Q: The target is the metal-dependent hydrolase YfiT from Planctomycetia: MKDIPTLLSEYKAGAELLTAKVGSLPDDVVDKVPVPGKWSIRQVVCHIADFEIVAADRMKRILSDDNPTLLDGDPDLFVDALQYGHRQMESELNLISAIRTSVAQILSACDVEVFQRTGVHSTDGPMTLETVLERSVNHIPHHLAFIDEKLAALARLP

The starting minibinder is: RRREERRRREYRRRRGALRRALARLEEARQSPGKMEIFKASVRFILKDHDPEEVDAMIEDVVSGAMSPKAALNQFLPNLGYDSDDDDEQSDYD

Structure prediction before any mutation:
Amino acid sequence: MKDIPTLLSEYKAGAELLTAKVGSLPDDVVDKVPVPGKWSIRQVVCHIADFEIVAADRMKRILSDDNPTLLDGDPDLFVDALQYGHRQMESELNLISAIRTSVAQILSACDVEVFQRTGVHSTDGPMTLETVLERSVNHIPHHLAFIDEKLAALARLP
Amino acid sequence: RRREERRRREYRRRRGALRRALARLEEARQSPGKMEIFKASVRFILKDHDPEEVDAMIEDVVSGAMSPKAALNQFLPNLGYDSDDDDEQSDYD
Repeated sequence: MKDIPTLLSEYKAGAELLTAKVGSLPDDVVDKVPVPGKWSIRQVVCHIADFEIVAADRMKRILSDDNPTLLDGDPDLFVDALQYGHRQMESELNLISAIRTSVAQILSACDVEVFQRTGVHSTDGPMTLETVLERSVNHIPHHLAFIDEKLAALARLP
Repeated sequence: RRREERRRREYRRRRGALRRALARLEEARQSPGKMEIFKASVRFILKDHDPEEVDAMIEDVVSGAMSPKAALNQFLPNLGYDSDDDDEQSDYD
């Protein structure tokens, strides 16, 4: 596992990478579904934004509460319920960046031992703050690979 | 129908959680303190299984006698609900 300063650096950089990848795309491009069975780019960005909130809440609860329950979200239920078609790309990208800026300020001020504090995820069980941070670090790069696939498929359309 | 679909999604998430915990367990052979949190995660995920069988499997994964994939399929087999690993909705959150 990478050290905490490296995780924090990558956590912040991930939001910038996402904005650079999709922040200038036209609305009609982001709403296409070029890969069958996969999300549009707008849906991916909304999903990231929703889980940024979930992850930020988990990290704050681990810092503030003794071994708290960490709520899970269902990505399929979120896509169905949280109005992904009406959410604006600029707003969601700004939200992702603002959340990560805020959380990084908090975590950068913490003593290193707090990253071993735990909570209990409803599905995964016991989990450290370091693990929640690492998952957040990896979450955007994971989706960037699928965004690249969508952009490649869009470039092949007539 | 809603109840069955919810059970399928929960099984898929539980299977994903076990996959991640076992992969972390294999990686953590070099970090004994981190290994204990991942063992605890595996026991939590499989709390409805025989704890002696779970602990034996944990030891086999840690020693390299059993691969994470083999352990996953032994305890939470793929019941045809989902394709493996390359799903955009996979549990990296």

A: Every structure and outcome here is a computed prediction, with no lab measurement behind it.

Q: In the binder's first helix, Arg20 forms a salt bridge with target Asp124 and rests against the like-charged Arg135. What is the net effect of R20E on binding?

A: A predicted net loss, and the binder can no longer be placed reliably. Reversing the charge probably turns attraction to Asp124 into repulsion.

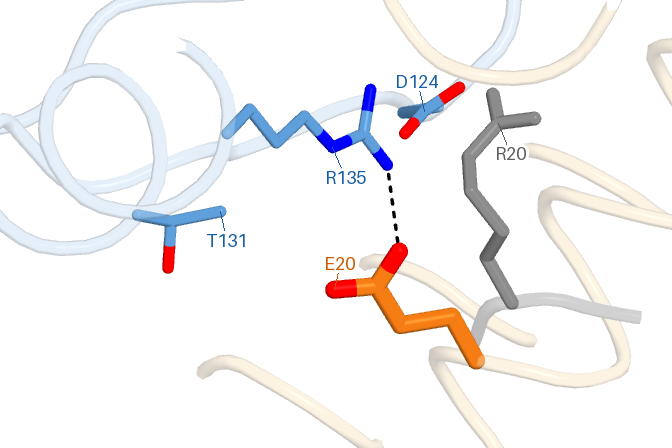
R20E with target Asp124, Thr131 and Arg135, showing the old side chain in gray, the new one in orange and target residues in blue. Here and below, any dashes link polar atoms that lie close in one sampled model; the discussion ignores those that don't recur across predictions.

Q: Asp86, in the binder's tail, grazes target Lys38 and Phe146. Will D86Q let the binder engage more strongly?

A: No, about as strongly in the prediction, so it is not kept. Glutamine settles against Phe146, but this position seems to contribute little either way.

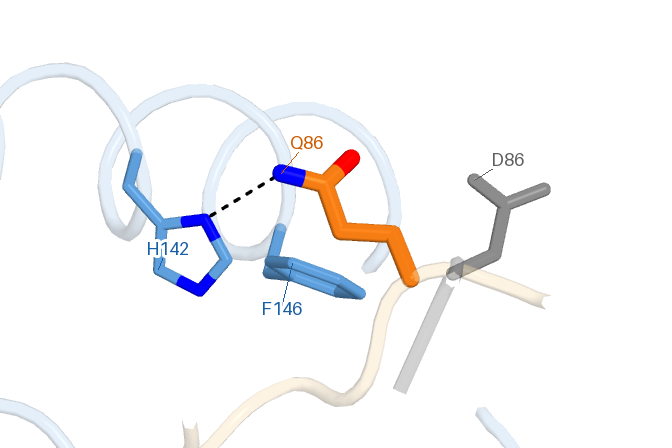
D86Q with target His142 and Phe146.

Q: Phe44, in the binder's second helix, lies across target Val120, Ser122, Thr123, Gly125 and Pro126. Does the F44N variant bind more tightly?

A: No, predicted binding is far weaker, and the complex has no dependable arrangement. A small polar side chain probably cannot replace the broad surface that the ring lays against this stretch of target.

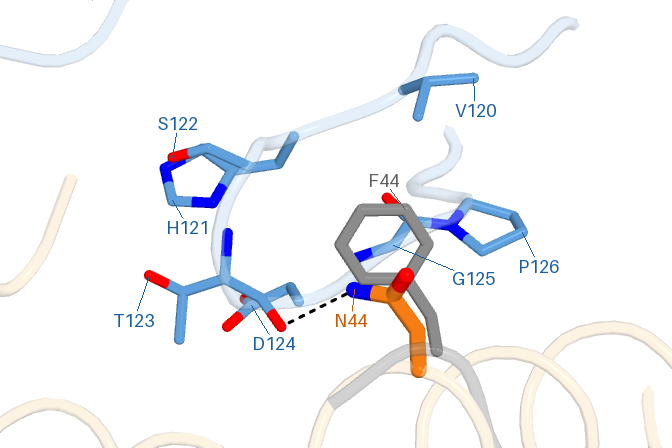
F44N with target residues Val120 through Pro126.

Q: Binder Phe38, on the same helix, only brushes target Thr131. Would F38D count as affinity maturation?

A: No, predicted affinity stays flat, and the starting design stands. The aspartate finds no lasting partner, while binder Phe44 gains contact with target Asp124 and binder Arg24 loses its salt bridge to target Glu134. The Phe38 ring appears dispensable.

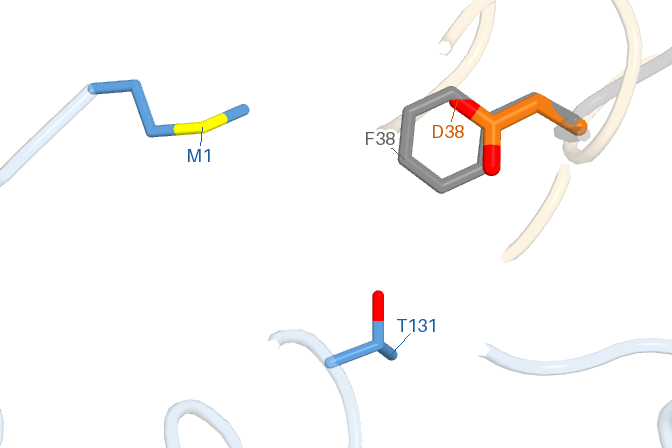
F38D with target Met1 and Thr131.

Q: Glu27, in the binder's first helix, has no consistent contact with the target. What is the net effect of E27D?

A: A large predicted gain, making this the best design so far. The shorter side chain just reaches target Met1. In the binder's tail, Gln89 now meets target Pro75 and Asp93 pairs with target Arg135, while the bridge from binder Arg24 to target Glu134 disappears. These contacts do not readily explain so large a gain.

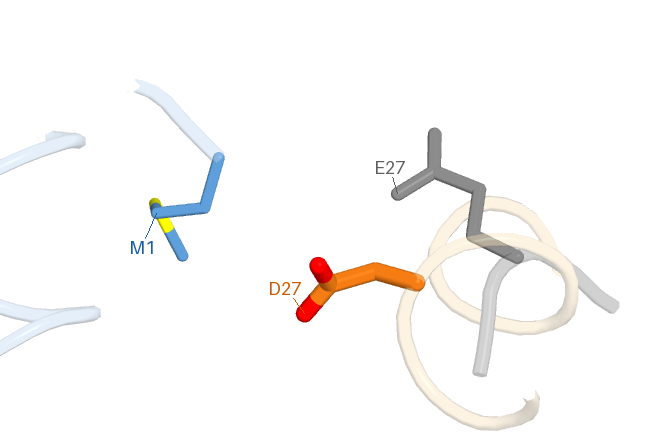
E27D with target Met1, the old binder overlaid on the new pose.

Q: Binder Ser41, in the second helix, hydrogen-bonds to the backbone of target Asp124. With E27D in place, will S41F strengthen engagement?

A: No, the binder is predicted to engage far less strongly, and its placement becomes uncertain. A phenyl ring is probably too bulky to sit so close to the target's backbone.

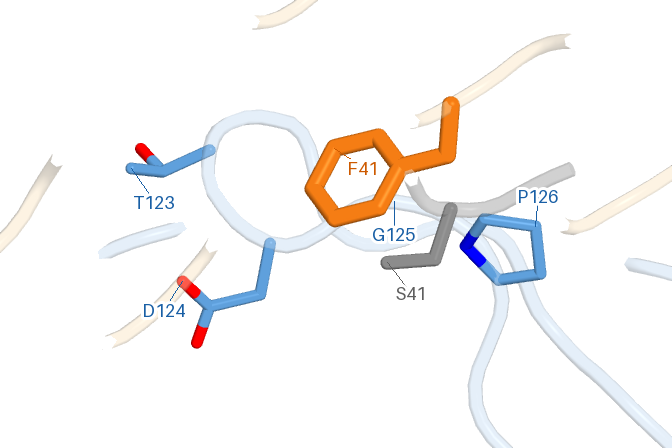
S41F with target Thr123, Asp124, Gly125 and Pro126.

Q: Glu88, in the binder's tail, touches target Lys38, Trp39 and Phe146 and forms a salt bridge with Lys150. It also hydrogen-bonds to the Trp39 backbone and, through its own backbone, to target His142. Does E88R bind more tightly than the best design so far?

A: No, modelled binding is weaker. Arginine stays against Trp39 and pairs with target Asp76, but gives up the other contacts, and binder Gln89 leaves target Trp39 and Pro75. A site flanked by lysines likely suits an acid better.

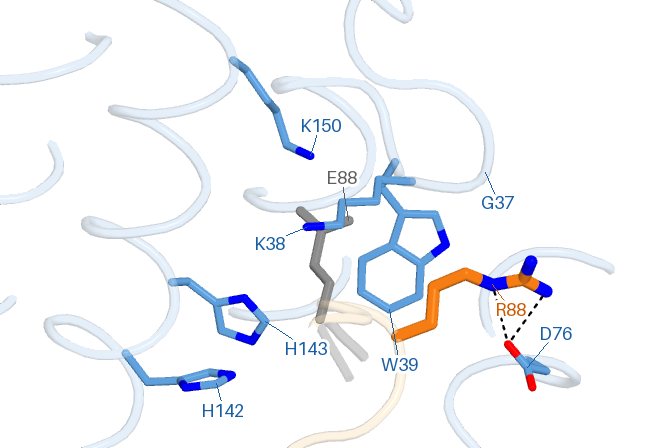
E88R with target Lys38, Trp39, Asp76, His142 and Lys150.

Q: Binder Arg13, in the first helix, makes a salt bridge with target Asp72 and a hydrogen bond to the Gly73 backbone. Would R13V mature affinity?

A: No, computed affinity stays level, so arginine remains. Valine sits against target Thr123, and binder Arg24 regains target Glu134, which together may offset the lost polar contacts.

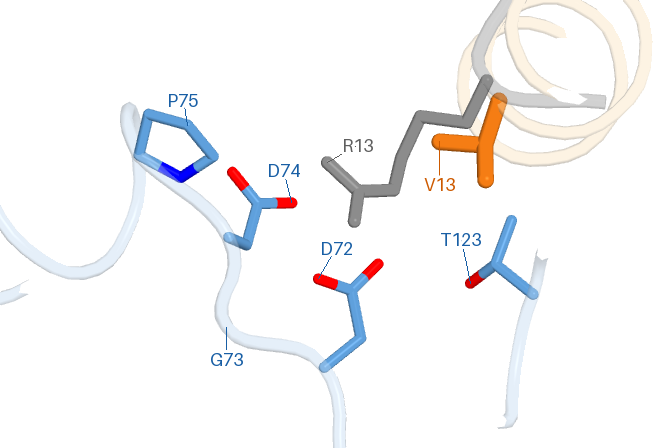
R13V with target Asp72, Gly73 and Thr123.

Q: Tyr92, in the binder's tail, rests on target Arg135, Asn138, His139 and His142. What does Y92D do to binding overall?

A: No net effect is predicted, and the mutation is set aside. Aspartate only skims the histidines, and binder Glu88 and Gln89 lose their contacts with target His142 and Pro75, respectively. The ring's packing apparently matters less than its extent suggests.

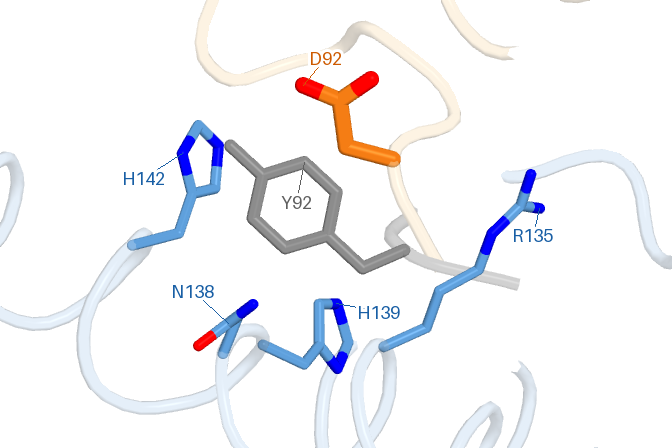
Y92D with target Arg135, Asn138, His139 and His142.

Q: Binder Arg20 still pairs with target Asp124, close to target Arg135. Will R20K make the binder hold on more strongly?

A: No, far less strongly, by prediction. Lysine stays near the positive Arg135 without bridging to Asp124, and binder Asp93 loses its own bridge to Arg135. Taken with R20E, this suggests that the site needs arginine's reach and forked tip as well as its charge.

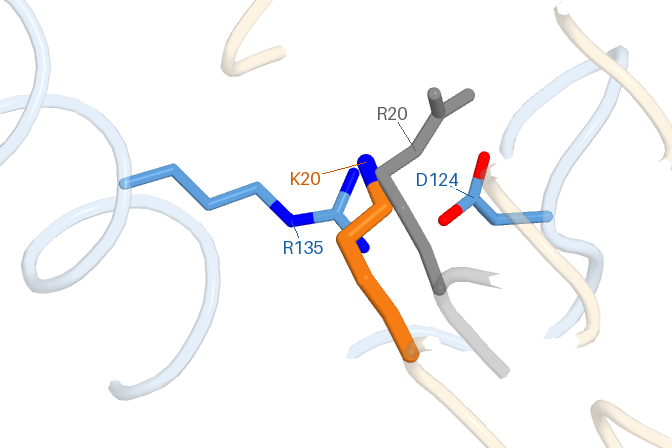
R20K with target Asp124 and Arg135.

Q: Back at binder Arg13, with its links to target Asp72 and Gly73, does R13Y give tighter binding?

A: No, binding is expected to be much weaker. Tyrosine instead leans on target Asp74 and hydrogen-bonds to it. Since valine is tolerated without the salt bridge, the likelier trouble is fitting a large, rigid ring beside this loop.

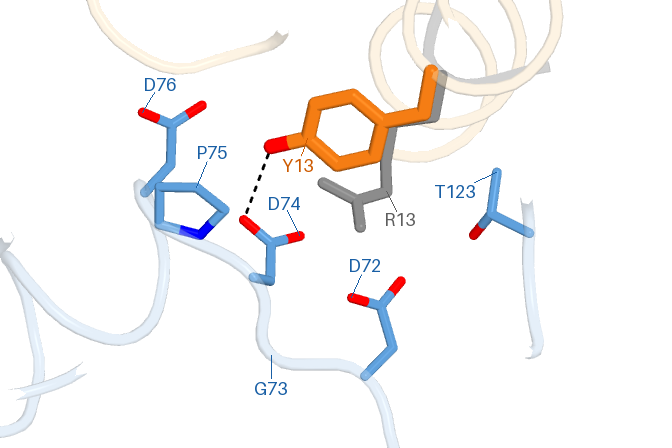
R13Y with target Asp72, Gly73 and Asp74.

Q: Binder Ile45, in the second helix, touches target Asp124. Would I45V be an affinity-maturing mutation?

A: Yes, predicted affinity improves, and I45V joins E27D in the best design so far. Valine keeps the Asp124 contact, binder Phe44 now shares it, and binder Arg24 pairs with target Glu134 and is no longer close to target Arg135. Binder Ser41 loses its hydrogen bond and binder Asp93 its salt bridge. The smaller side chain may let the helix seat more comfortably.

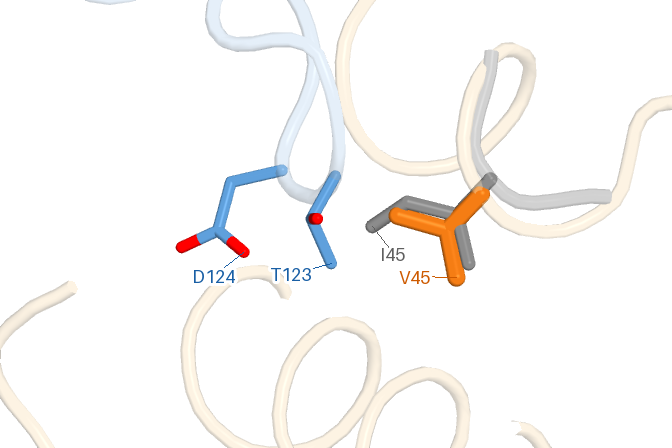
I45V with target Thr123 and Asp124.

Q: On that helix, binder Lys34 forms a salt bridge with target Glu130. What is the net effect of K34Y?

A: A net loss in modelled binding. Tyrosine hydrogen-bonds to Glu130 and touches target Gln116, and binder Ser41 bonds to the backbone of target Pro126. These additions seem not to repay the lost charge pairing.

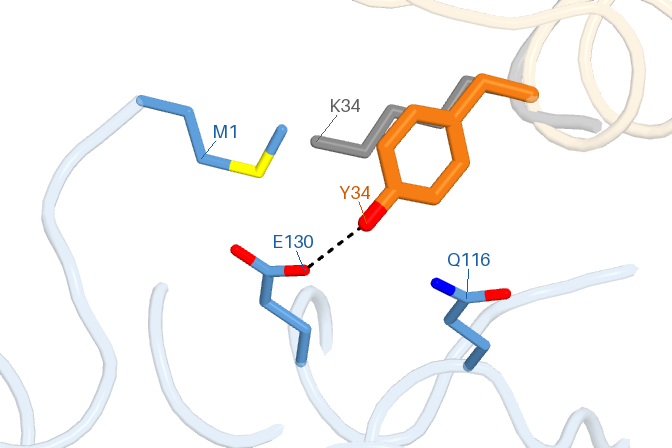
K34Y with target Met1, Gln116 and Glu130.

Q: Nearby, binder Ile37 sits against target Pro126. Will I37L let the binder engage more strongly?

A: No, less strongly in the prediction. Leucine also meets Pro126, so the contacts do not explain the drop, though isoleucine's branching may fit better.

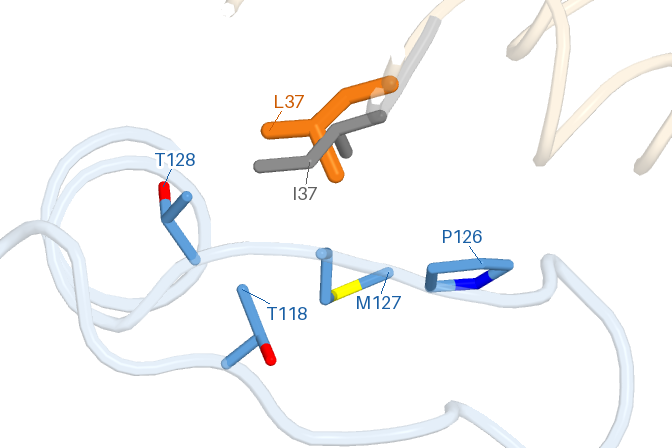
I37L with target Thr118, Pro126, Met127 and Thr128.

Q: Ala56, in the binder's third helix, has no regular partner on the target. Does the A56Q variant bind more tightly?

A: No, predicted binding is essentially unchanged, and alanine stays. Glutamine finds no partner either, presumably because it lies outside the interface.

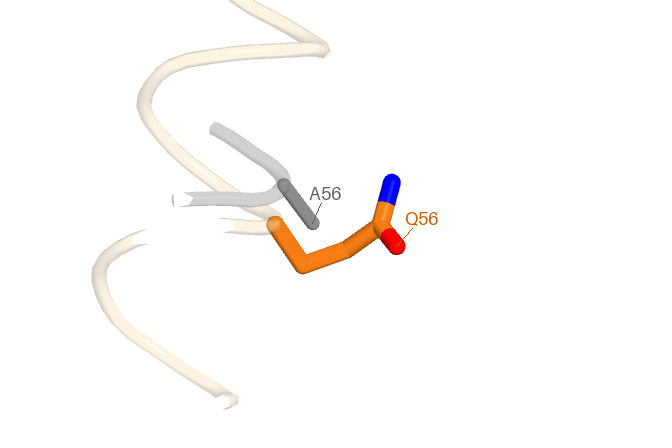
A56Q, with no target residue near enough to draw.

Q: Arg1, at the binder's amino terminus, makes no stable target contact. Would R1Q mature affinity?

A: No, computed affinity is flat, and the mutation is dropped. Glutamine also stays clear of the target, probably too far away to matter.

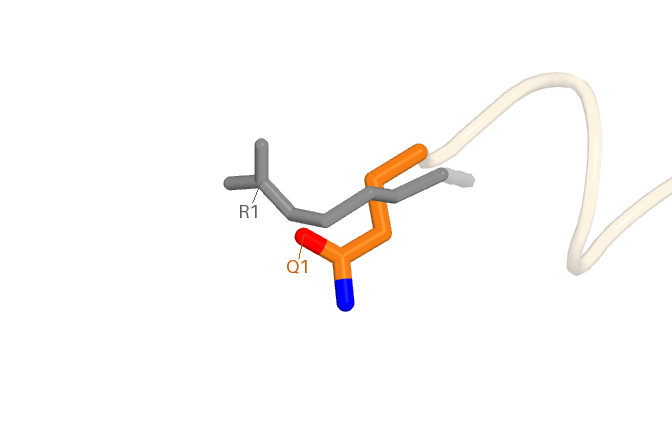
R1Q, with no target residue within drawing range.

Q: Asp93, at the tip of the binder's tail, touches target Phe51 and hydrogen-bonds through its backbone to target Arg58. What is the net effect of D93R?

A: A predicted net gain, so this trial's mutation is kept. Arginine leaves Phe51 to lie along target Asp72, Asp74 and Pro75, forming salt bridges with both aspartates, while its backbone bonds to target Arg58 and His121. Binder Tyr92 trades target Asn138 and His142 for Phe51, and binder Arg13 picks up target Thr123. A positive side chain likely complements this acidic loop better.

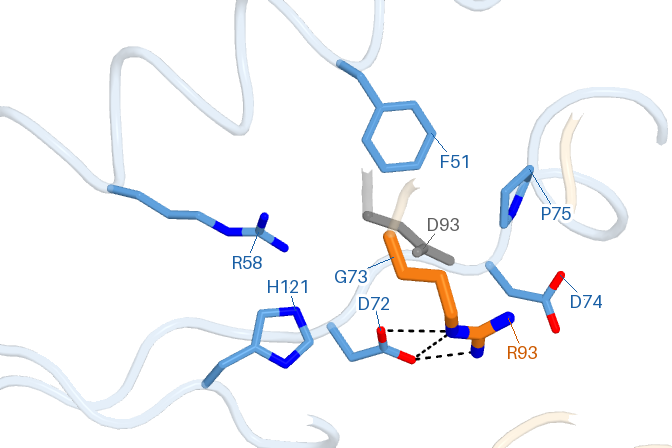
D93R with target Phe51, Arg58, Asp72, Asp74, Pro75 and His121.

Q: Which design comes out best overall?

A: The one carrying E27D, I45V and D93R, predicted to bind far better than the start, with a confidently modelled interface: RRREERRRREYRRRRGALRRALARLEDARQSPGKMEIFKASVRFVLKDHDPEEVDAMIEDVVSGAMSPKAALNQFLPNLGYDSDDDDEQSDYR

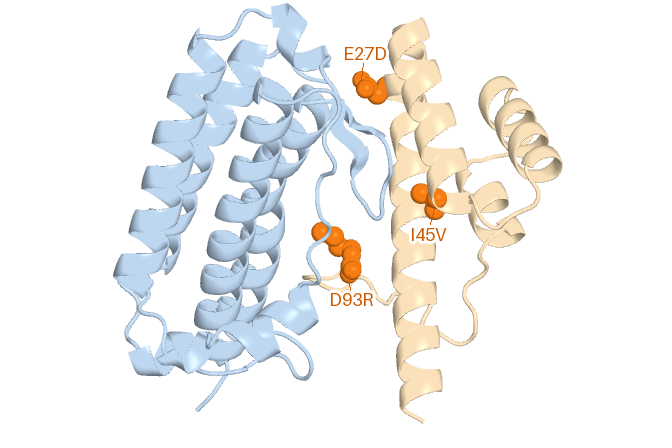
The whole final complex, with the target pale blue, the binder pale orange and the side chains that differ from the start as orange spheres.

Q: What does this target want from a binder?

A: The predictions favor a close fit around target residues Val120 to Pro126. On the binder, that means aromatic Phe44 across the stretch, Arg20 paired with target Asp124, Ile37 against target Pro126, and compact side chains at Ser41 and Val45.

Around that core, they favor complementary charges: binder Lys34 for target Glu130, binder Glu88 for target Lys150, and binder Arg93 for target Asp72 and Asp74. They also strongly prefer aspartate to glutamate at binder position 27, for unclear reasons.

The binder changes they disfavor most are an aromatic ring at position 13 or 41, a small polar residue at 44, and lysine at 20. Both R20K and I37L warn that a similar side chain need not be an equivalent one. The mutations tried at binder positions 1, 38, 56, 86 and 92, like valine at 13, make little predicted difference.